The target was a class I SAM-dependent methyltransferase.

Target sequence: MEDIRILDACCGSRMFWFDKKEPHTTYMDRREEEFEIHKKKINVKPDIVADFRDMPFDDETFNLVVFDPPHLLWAGQKSFMRAQYGQLDLLTWRLDLQQGFEECFRVLKTGGTLIFKWSDAQVNVKEILELVPQTFLCFFIGYSFVECIAGKDKKDDQ

Starting minibinder sequence: DDDFELVSELSLPDQNGEPFTISLYSDGSSGTNKLVITLSDGETLTFEWDVDDDDDDDDDDYDEVTRRVIQLIIRLLLSR

Predicted complex (target, then binder):
Amino acid sequence: MEDIRILDACCGSRMFWFDKKEPHTTYMDRREEEFEIHKKKINVKPDIVADFRDMPFDDETFNLVVFDPPHLLWAGQKSFMRAQYGQLDLLTWRLDLQQGFEECFRVLKTGGTLIFKWSDAQVNVKEILELVPQTFLCFFIGYSFVECIAGKDKKDDQ
Amino acid sequence: DDDFELVSELSLPDQNGEPFTISLYSDGSSGTNKLVITLSDGETLTFEWDVDDDDDDDDDDYDEVTRRVIQLIIRLLLSR
């Protein structure tokens, strides 16, 4: 029986996990930090500190990749949203996200699944999906938050 | 009433070459979405949630849908 491997590529405080120590999951984030804002503890302690644009994994490693990159292009330095979720670079965000998607699909096994999380608050998800050729099934989960799912095809057609 | 209409559908290959299907349904009268994952053997895994714009209690509710979807996919992977 093959081992199942899952990646949370921008894990933050692991809010998407009922079990924050799910045994098949590698938690990755560019940040490793602990702080308190608005009387909430925010604890970012990834298993691997790495940039989603250059992931330290081999091709076709994971059955499932969860990709929840920062949603914000602008926020004040003391903003709770910036502290909780991080912030994208105003000048390079399109390229940064495109590179992130390329790494997600690279490390994903053929037949694997990508879950992409986004918020339409500042940049519409449609603009994000245009950065890559894959087809996503997307749905609103509430407020401005969007969840998108795609598979890695058995054939990239050779 | 069950006025769910199919909104979108995606067929994904599994690790064994058998397809599985993710189907999104919406009931516009109630604002409820339903996600159905159908395996090649006919077993289905289903999750429903309201897409209400009730914004008074926000951070945990939005993450719960994602947590449920991830849990569902993990269960699918482990059942193979």

All structures and effects described here were predicted by computation and judged at the modelled interface; none was measured.

The first step, D56E/I73F, was predicted to make the binder hold the target more avidly. In the binder's helix, Ile73 had rested against the target's Leu64 and Ile115. Phe73 kept Ile115 and, in place of Leu64, reached Thr113 and Ile149, suggesting that a broad ring covered this largely nonpolar strand surface better. In a binder loop, Asp56 had no lasting contact and Glu56 only grazed the target's Tyr143. The ring was the likelier cause, though it was not tested alone. This design became the parent.

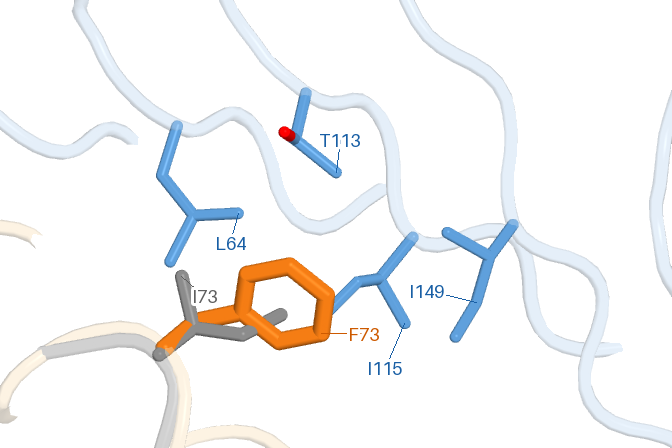
I73F with target residues Leu64, Thr113, Ile115 and Ile149; close-ups show the old side chain in gray, the new in orange and the target in blue. Each close-up shows one of several predicted models, with close polar atoms joined by dashes; a bond that most other predictions lack is treated as absent in the text.

For P13L/L35R, the predicted binding verdict was strongly unfavorable. Leu13, in the binder's first strand, touched the target's Gly111 as proline had. Arg35, in the third strand, kept leucine's contact with the target's Phe139 and added a salt bridge to Glu147. Burying a charge beside an aromatic ring may have cost more than the bridge repaid. The parent was kept.

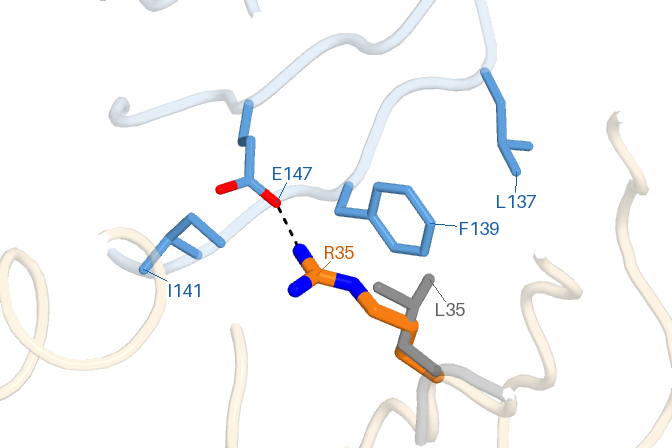
L35R with target residues Leu137, Phe139, Ile141 and Glu147.

For this binder, L12I/Y62D was computed to be binding-neutral, so it was not adopted. The helix residue Tyr62 had lain across the target's Ile141, Gly142, Tyr143 and Phe145, whereas the shorter Asp62 reached only Ile141 and Phe145. On the binder's first strand, Ile12 kept leucine's contact with the target's Gly151 and added Gly111. A new salt bridge between binder Asp63 and target Lys117 may have helped offset the missing ring.

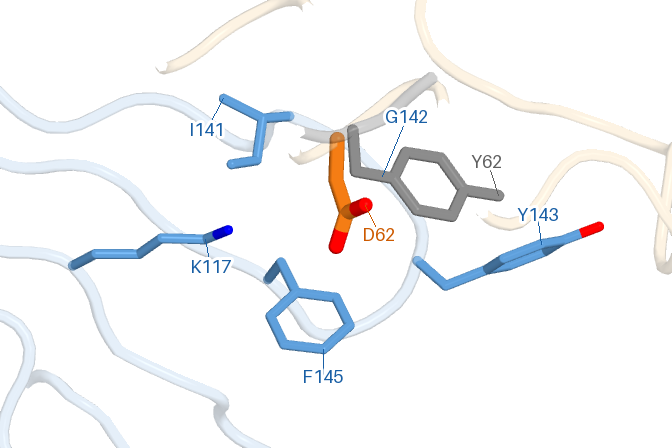
Y62D with target residues Lys117, Ile141, Gly142, Tyr143 and Phe145.

With L12P/R67Y, the binder was expected to bind much as before, and the parent stayed. Binder Pro12 still met the target's Gly151. In the helix, Tyr67 gave up arginine's hydrogen bond to the backbone of target Met15 but remained against Phe16, Trp17 and Phe18. Covering this aromatic loop, as either side chain could, perhaps mattered more than the hydrogen bond.

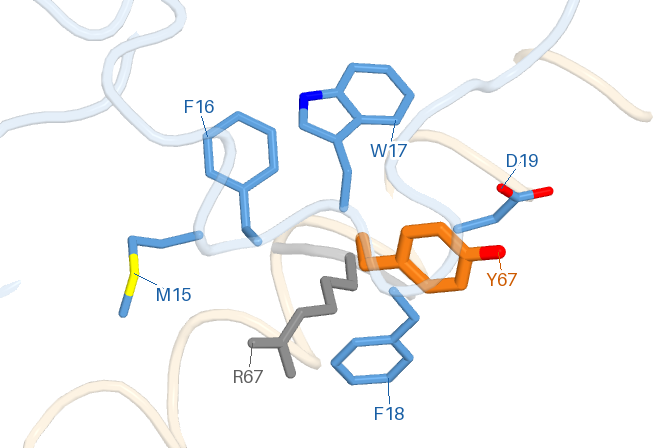
R67Y with target residues Met15, Phe16, Trp17, Phe18 and Asp19.

The modelled verdict on L12I/I74V was neutral, and neither substitution was kept. Binder Ile12 touched the target's Gly151, as leucine had. Shortening the helix residue Ile74 to valine preserved its contact with the target's Ile6 but lost Glu22, suggesting that the nonpolar contact was the more useful one.

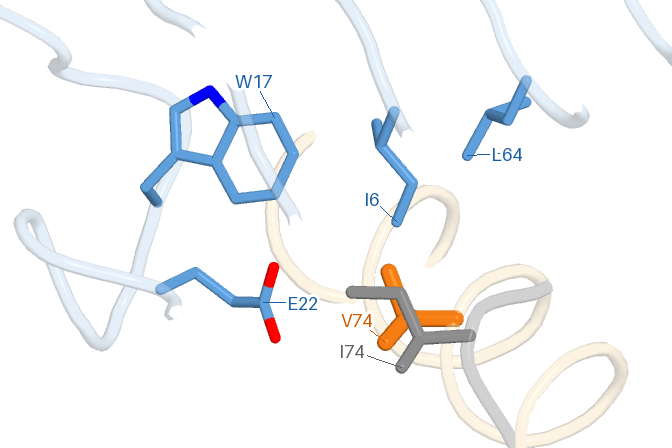
I74V with target residues Ile6, Trp17, Glu22 and Leu64.

L35W/F73Y was predicted to hinder binding severely and was discarded. Binder Trp35 still lay against the target's Phe139. Tyr73 formed a hydrogen bond to the target's Thr113 and touched Leu64, but lost phenylalanine's contacts with Ile115 and Ile149. Binder Leu24 also parted from target Leu137. The bulky tryptophan may have crowded its neighbors, or the hydroxyl may have drawn the ring off its nonpolar seat; the step could not separate these possibilities.

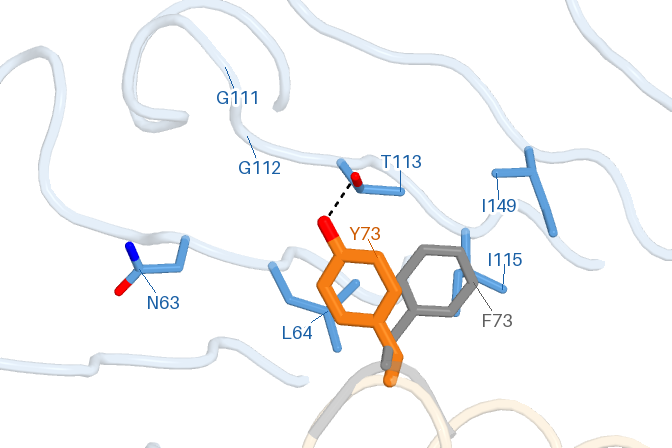
F73Y with target residues Asn63, Leu64, Gly111, Gly112, Thr113, Ile115 and Ile149.

With N33L/L35E, both in the third strand, the binder was expected to bind far less avidly. Binder Asn33 had made a hydrogen bond to the backbone of target Phe140, which a leucine side chain cannot form. Glu35 scarcely reached the target's Phe139, where leucine had sat snugly. A carboxylate is a poor partner for an aromatic face, which plausibly explained much of the loss. The parent was unchanged.

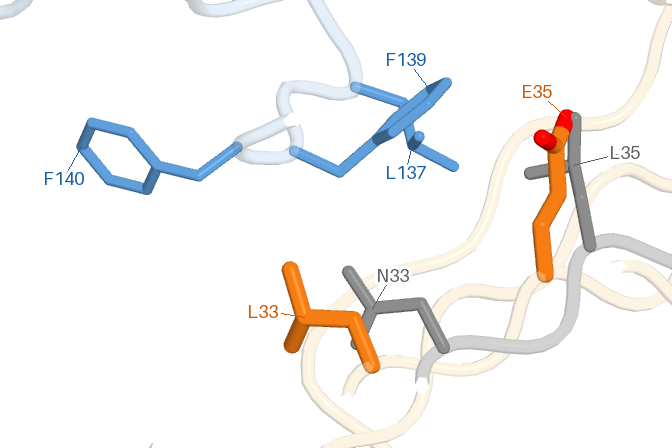
L35E and N33L with target residues Leu137, Phe139 and Phe140.

The computed binding verdict for L24F/F73Q was unfavorable, and the pair was dropped. In the binder's second strand, Leu24 had spanned the target's Leu137 and Phe139, while Phe24 met only Phe139. Gln73 merely brushed the target's Leu64, Thr113 and Ile115, probably because a flexible polar amide could not replace the ring's hydrophobic surface.

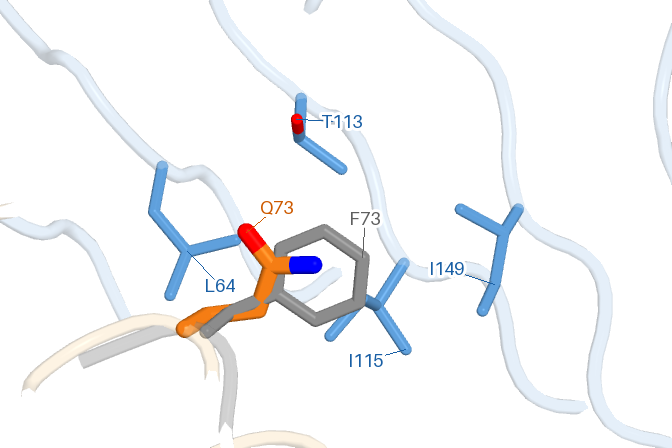
F73Q with target residues Leu64, Thr113, Ile115 and Ile149.

E56R/R80K left predicted binding essentially unchanged and was not carried forward. The binder's loop residues Glu56 and Arg80 had only skimmed the target's Tyr143 and Met1, respectively, and neither replacement found a stable partner. That a charge reversal at position 56 was tolerated fitted the idea that Phe73 had supplied the earlier gain.

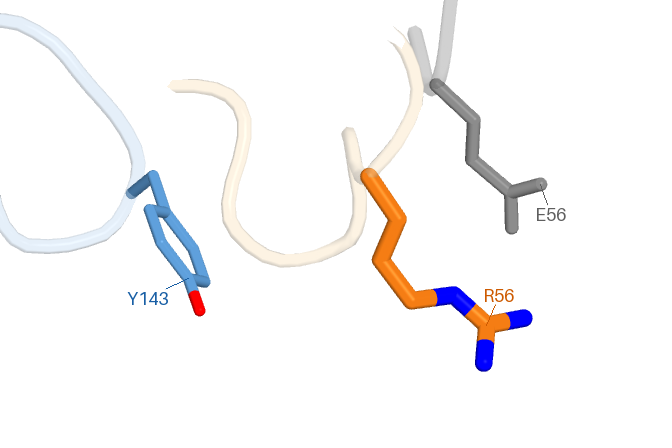
E56R with target residue Tyr143.

With L10Q/R68K, the binder was predicted to bind less avidly, so the parent remained. In the first strand, binder Leu10 had nestled against the target's Thr135 and Leu137; Gln10 made hydrogen bonds to their backbone instead. Such bonds largely replace ones made with water and may not have repaid the lost hydrophobic contact. In the helix, Lys68 touched the target's Phe18 as arginine had.

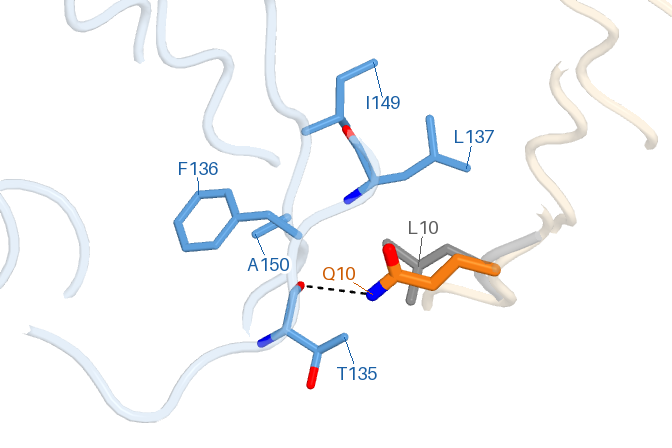
L10Q with target residues Thr135, Phe136, Leu137, Ile149 and Ala150.

For P13T/N33Q, the predicted verdict was favorable. Binder Thr13 touched the target's Gly111 more lightly than proline had, and Gln33 lost asparagine's hydrogen bond to the Phe140 backbone. Elsewhere, binder Asp63 formed a salt bridge with target Lys117 as binder Thr66 let go of it, and Phe73 gained contact with target Leu64. Similar shifts had accompanied neutral steps, so the contacts did not explain the improvement. This design became the parent, carrying D56E/P13T/N33Q/I73F.

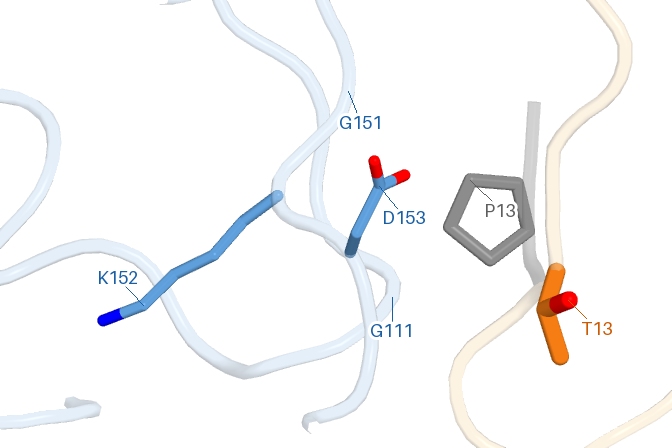
P13T with target residues Gly111, Gly151, Lys152 and Asp153.

D14Y/R68M was computed to hinder binding and was set aside. Position 14, in the binder's first strand, only grazed the target's Gly111 as either aspartate or tyrosine, and Met68 still met the target's Phe18. The contacts offered no clear explanation. Both replacements of Arg68 had fared worse, hinting that its flat guanidinium group suited the ring, but neither was tested alone.

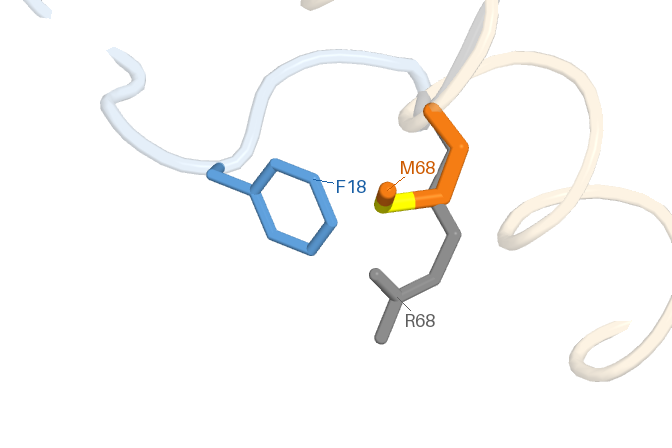
R68M with target residue Phe18.

With Q15L/Y62R, the binder was expected to hold the target less avidly, and the parent stood. In a binder loop, Leu15 pressed against the target's Asn63, Lys109 and Gly111, a polar area that glutamine had only skirted. Arg62 kept tyrosine's partners, but the salt bridge from neighboring Asp63 to target Lys117 disappeared. Since aspartate had been tolerated at 62, the trouble may have been the positive charge, or Leu15, more than the absent ring.

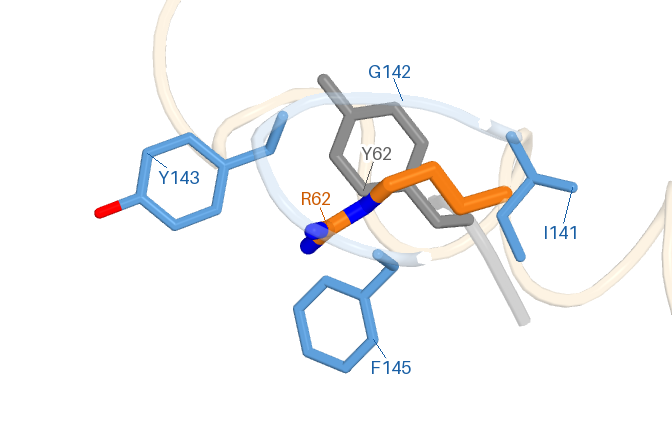
Y62R with target residues Ile141, Gly142, Tyr143 and Phe145.

The modelled binding verdict on S8R/V65I was neutral, leaving the parent in place. In the binder's first strand, Arg8 kept serine's contact with the target's Leu137 and added a hydrogen bond to the Phe136 backbone. In the helix, Ile65 met the target's Ile141 just as valine had. Both sites apparently had room for these longer side chains, without any net reward.

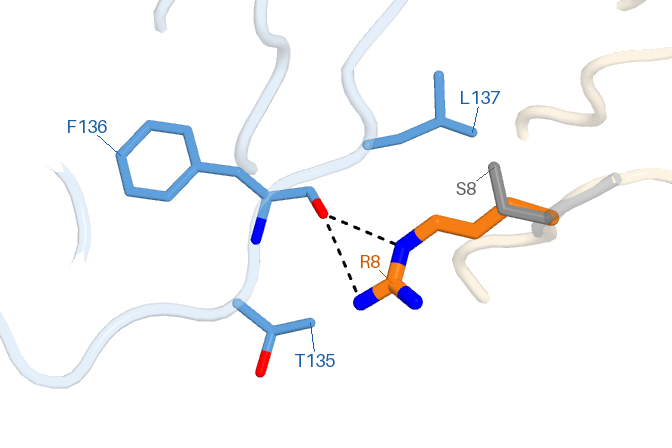
S8R with target residues Thr135, Phe136 and Leu137.

For this binder, S23F/I74N was predicted to weaken binding and was not kept. In the second strand, binder Phe23 lost serine's faint contact with the target's Leu137. Asn74 only brushed the target's Ile6 and Glu22, against which isoleucine had been well seated. Together with the tolerated valine, this suggested that position 74 needed a nonpolar side chain.

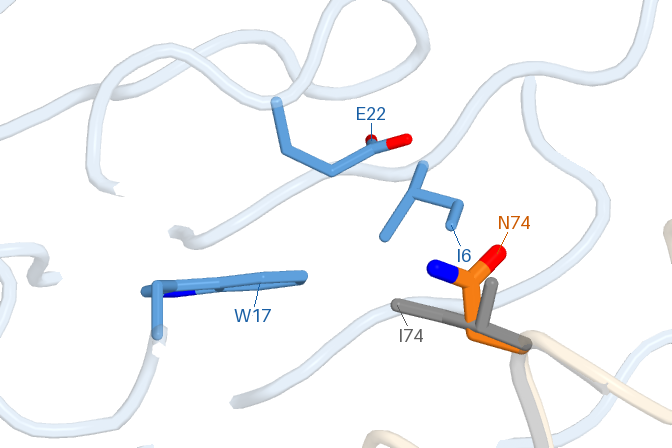
I74N with target residues Ile6, Trp17 and Glu22.

With L35S/L78A, the binder was expected to bind much less avidly, so the parent was retained. Binder Ser35 still touched the target's Phe139 and made a hydrogen bond to its backbone, but binder Leu24 lost both Leu137 and Phe139. Near the helix end, Ala78 hardly reached the target's Ile4, which leucine had covered. Shrinking both leucines probably left the hydrophobic interface underfilled.

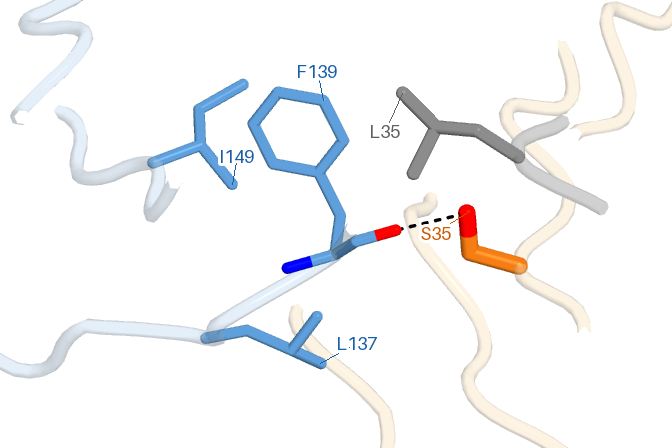
L35S with target residues Leu137, Phe139 and Ile149.

For E9A/I22V, the computed verdict was neutral, and the pair was not adopted. Binder position 9, in the first strand, only skimmed the target's Leu137 before and after. In the second strand, Val22 loosened isoleucine's contact with the target's Ile149, but binder Leu10 now reached that residue and may have compensated.

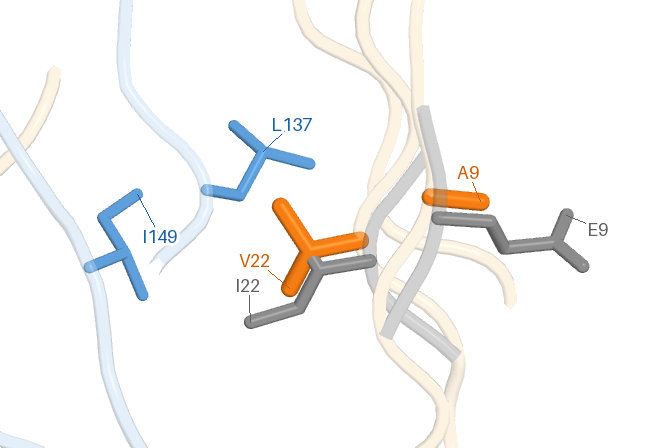
I22V and E9A with target residues Leu137 and Ile149.

L35Y/E64A was predicted to hinder binding greatly and was rejected. In the binder's helix, Ala64 gave up only a marginal contact with the target's Phe18. Tyr35 touched the target's Ile149 as well as Phe139, but binder Leu12, Leu24 and Val69 lost their contacts with Gly151, Leu137 and Phe139, respectively. Like tryptophan, tyrosine may have been too large to fit without displacing other side chains.

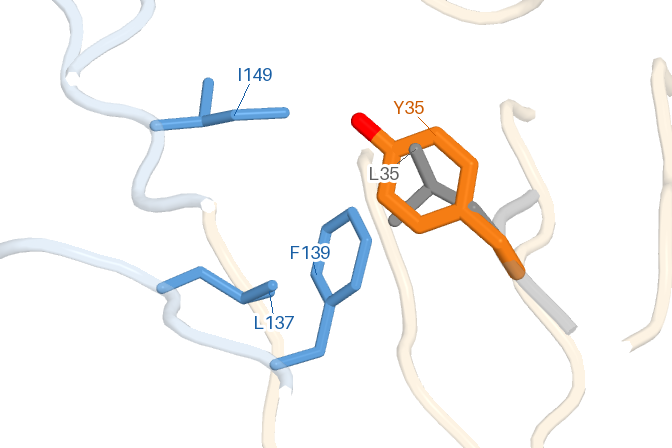
L35Y with target residues Leu137, Phe139 and Ile149.

With S8F/I70M, the binder was expected to bind far less avidly, and the parent was kept. Binder Phe8 added the target's Thr135 to serine's contact with Leu137. In the helix, Met70 kept the target's Trp17 and Val66 but lost isoleucine's contact with Phe16. Flexible methionine may have fitted this hollow poorly, or a rigid ring may have been awkward where arginine was tolerated, but the contacts did not account for so large a drop.

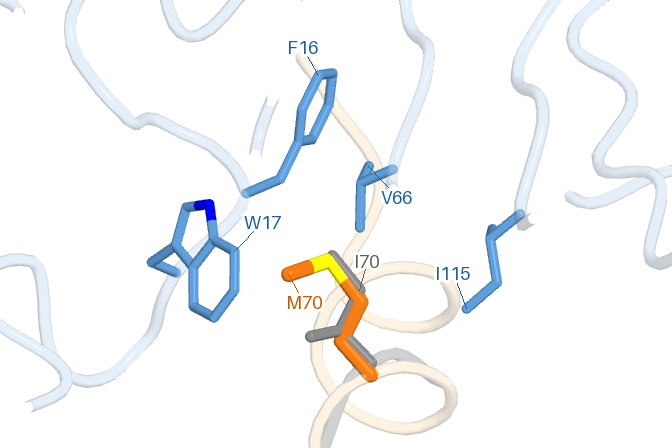
I70M with target residues Phe16, Trp17, Val66 and Ile115.

The best design overall carried P13T/N33Q/D56E/I73F. Its interface was modelled with confidence, and its predicted binding was far better than that of the starting design.

Final sequence: DDDFELVSELSLTDQNGEPFTISLYSDGSSGTQKLVITLSDGETLTFEWDVDDDDEDDDDDYDEVTRRVIQLFIRLLLSR

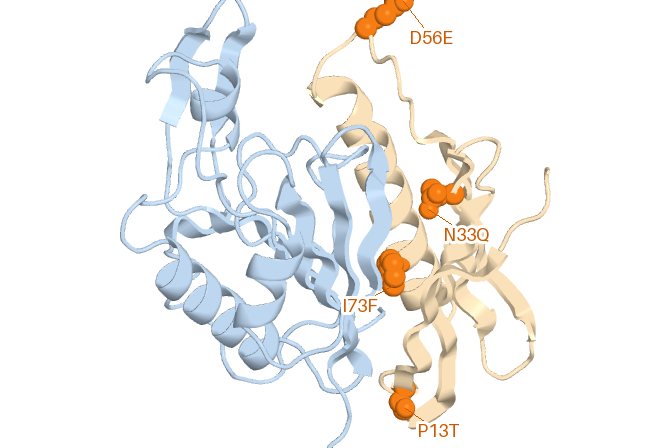
The final complex, with the target in pale blue, the binder in pale orange and the side chains that differ from the start as orange spheres.

Although substitutions were always tested in pairs, the predictions favored a closely fitted, mostly hydrophobic interface. On the binder's strands, they favored leucine at 10, 24 and 35, covering the target's Leu137 and Phe139. Position 35 looked the most demanding: every design with a charged, small polar or large aromatic residue there fared far worse. Threonine at 13 and glutamine at 33 were favored together, for reasons that remained unclear.

Along the binder's helix, the predictions favored phenylalanine at 73 over the target's Leu64, Thr113, Ile115 and Ile149, and branched nonpolar side chains at 70, 74 and 78 against Trp17, Ile6 and Ile4, respectively. Arginine was preferred at 68 beside the target's Phe18, while arginine or tyrosine at 67 covered Phe16 through Phe18. Binder positions 12, 56 and 80 accepted the changes tried. The main things to avoid, by these predictions, were placing polar groups against the nonpolar patches, crowding or underfilling the space around the target's Phe139, and trading hydrophobic contact for an extra hydrogen bond or salt bridge.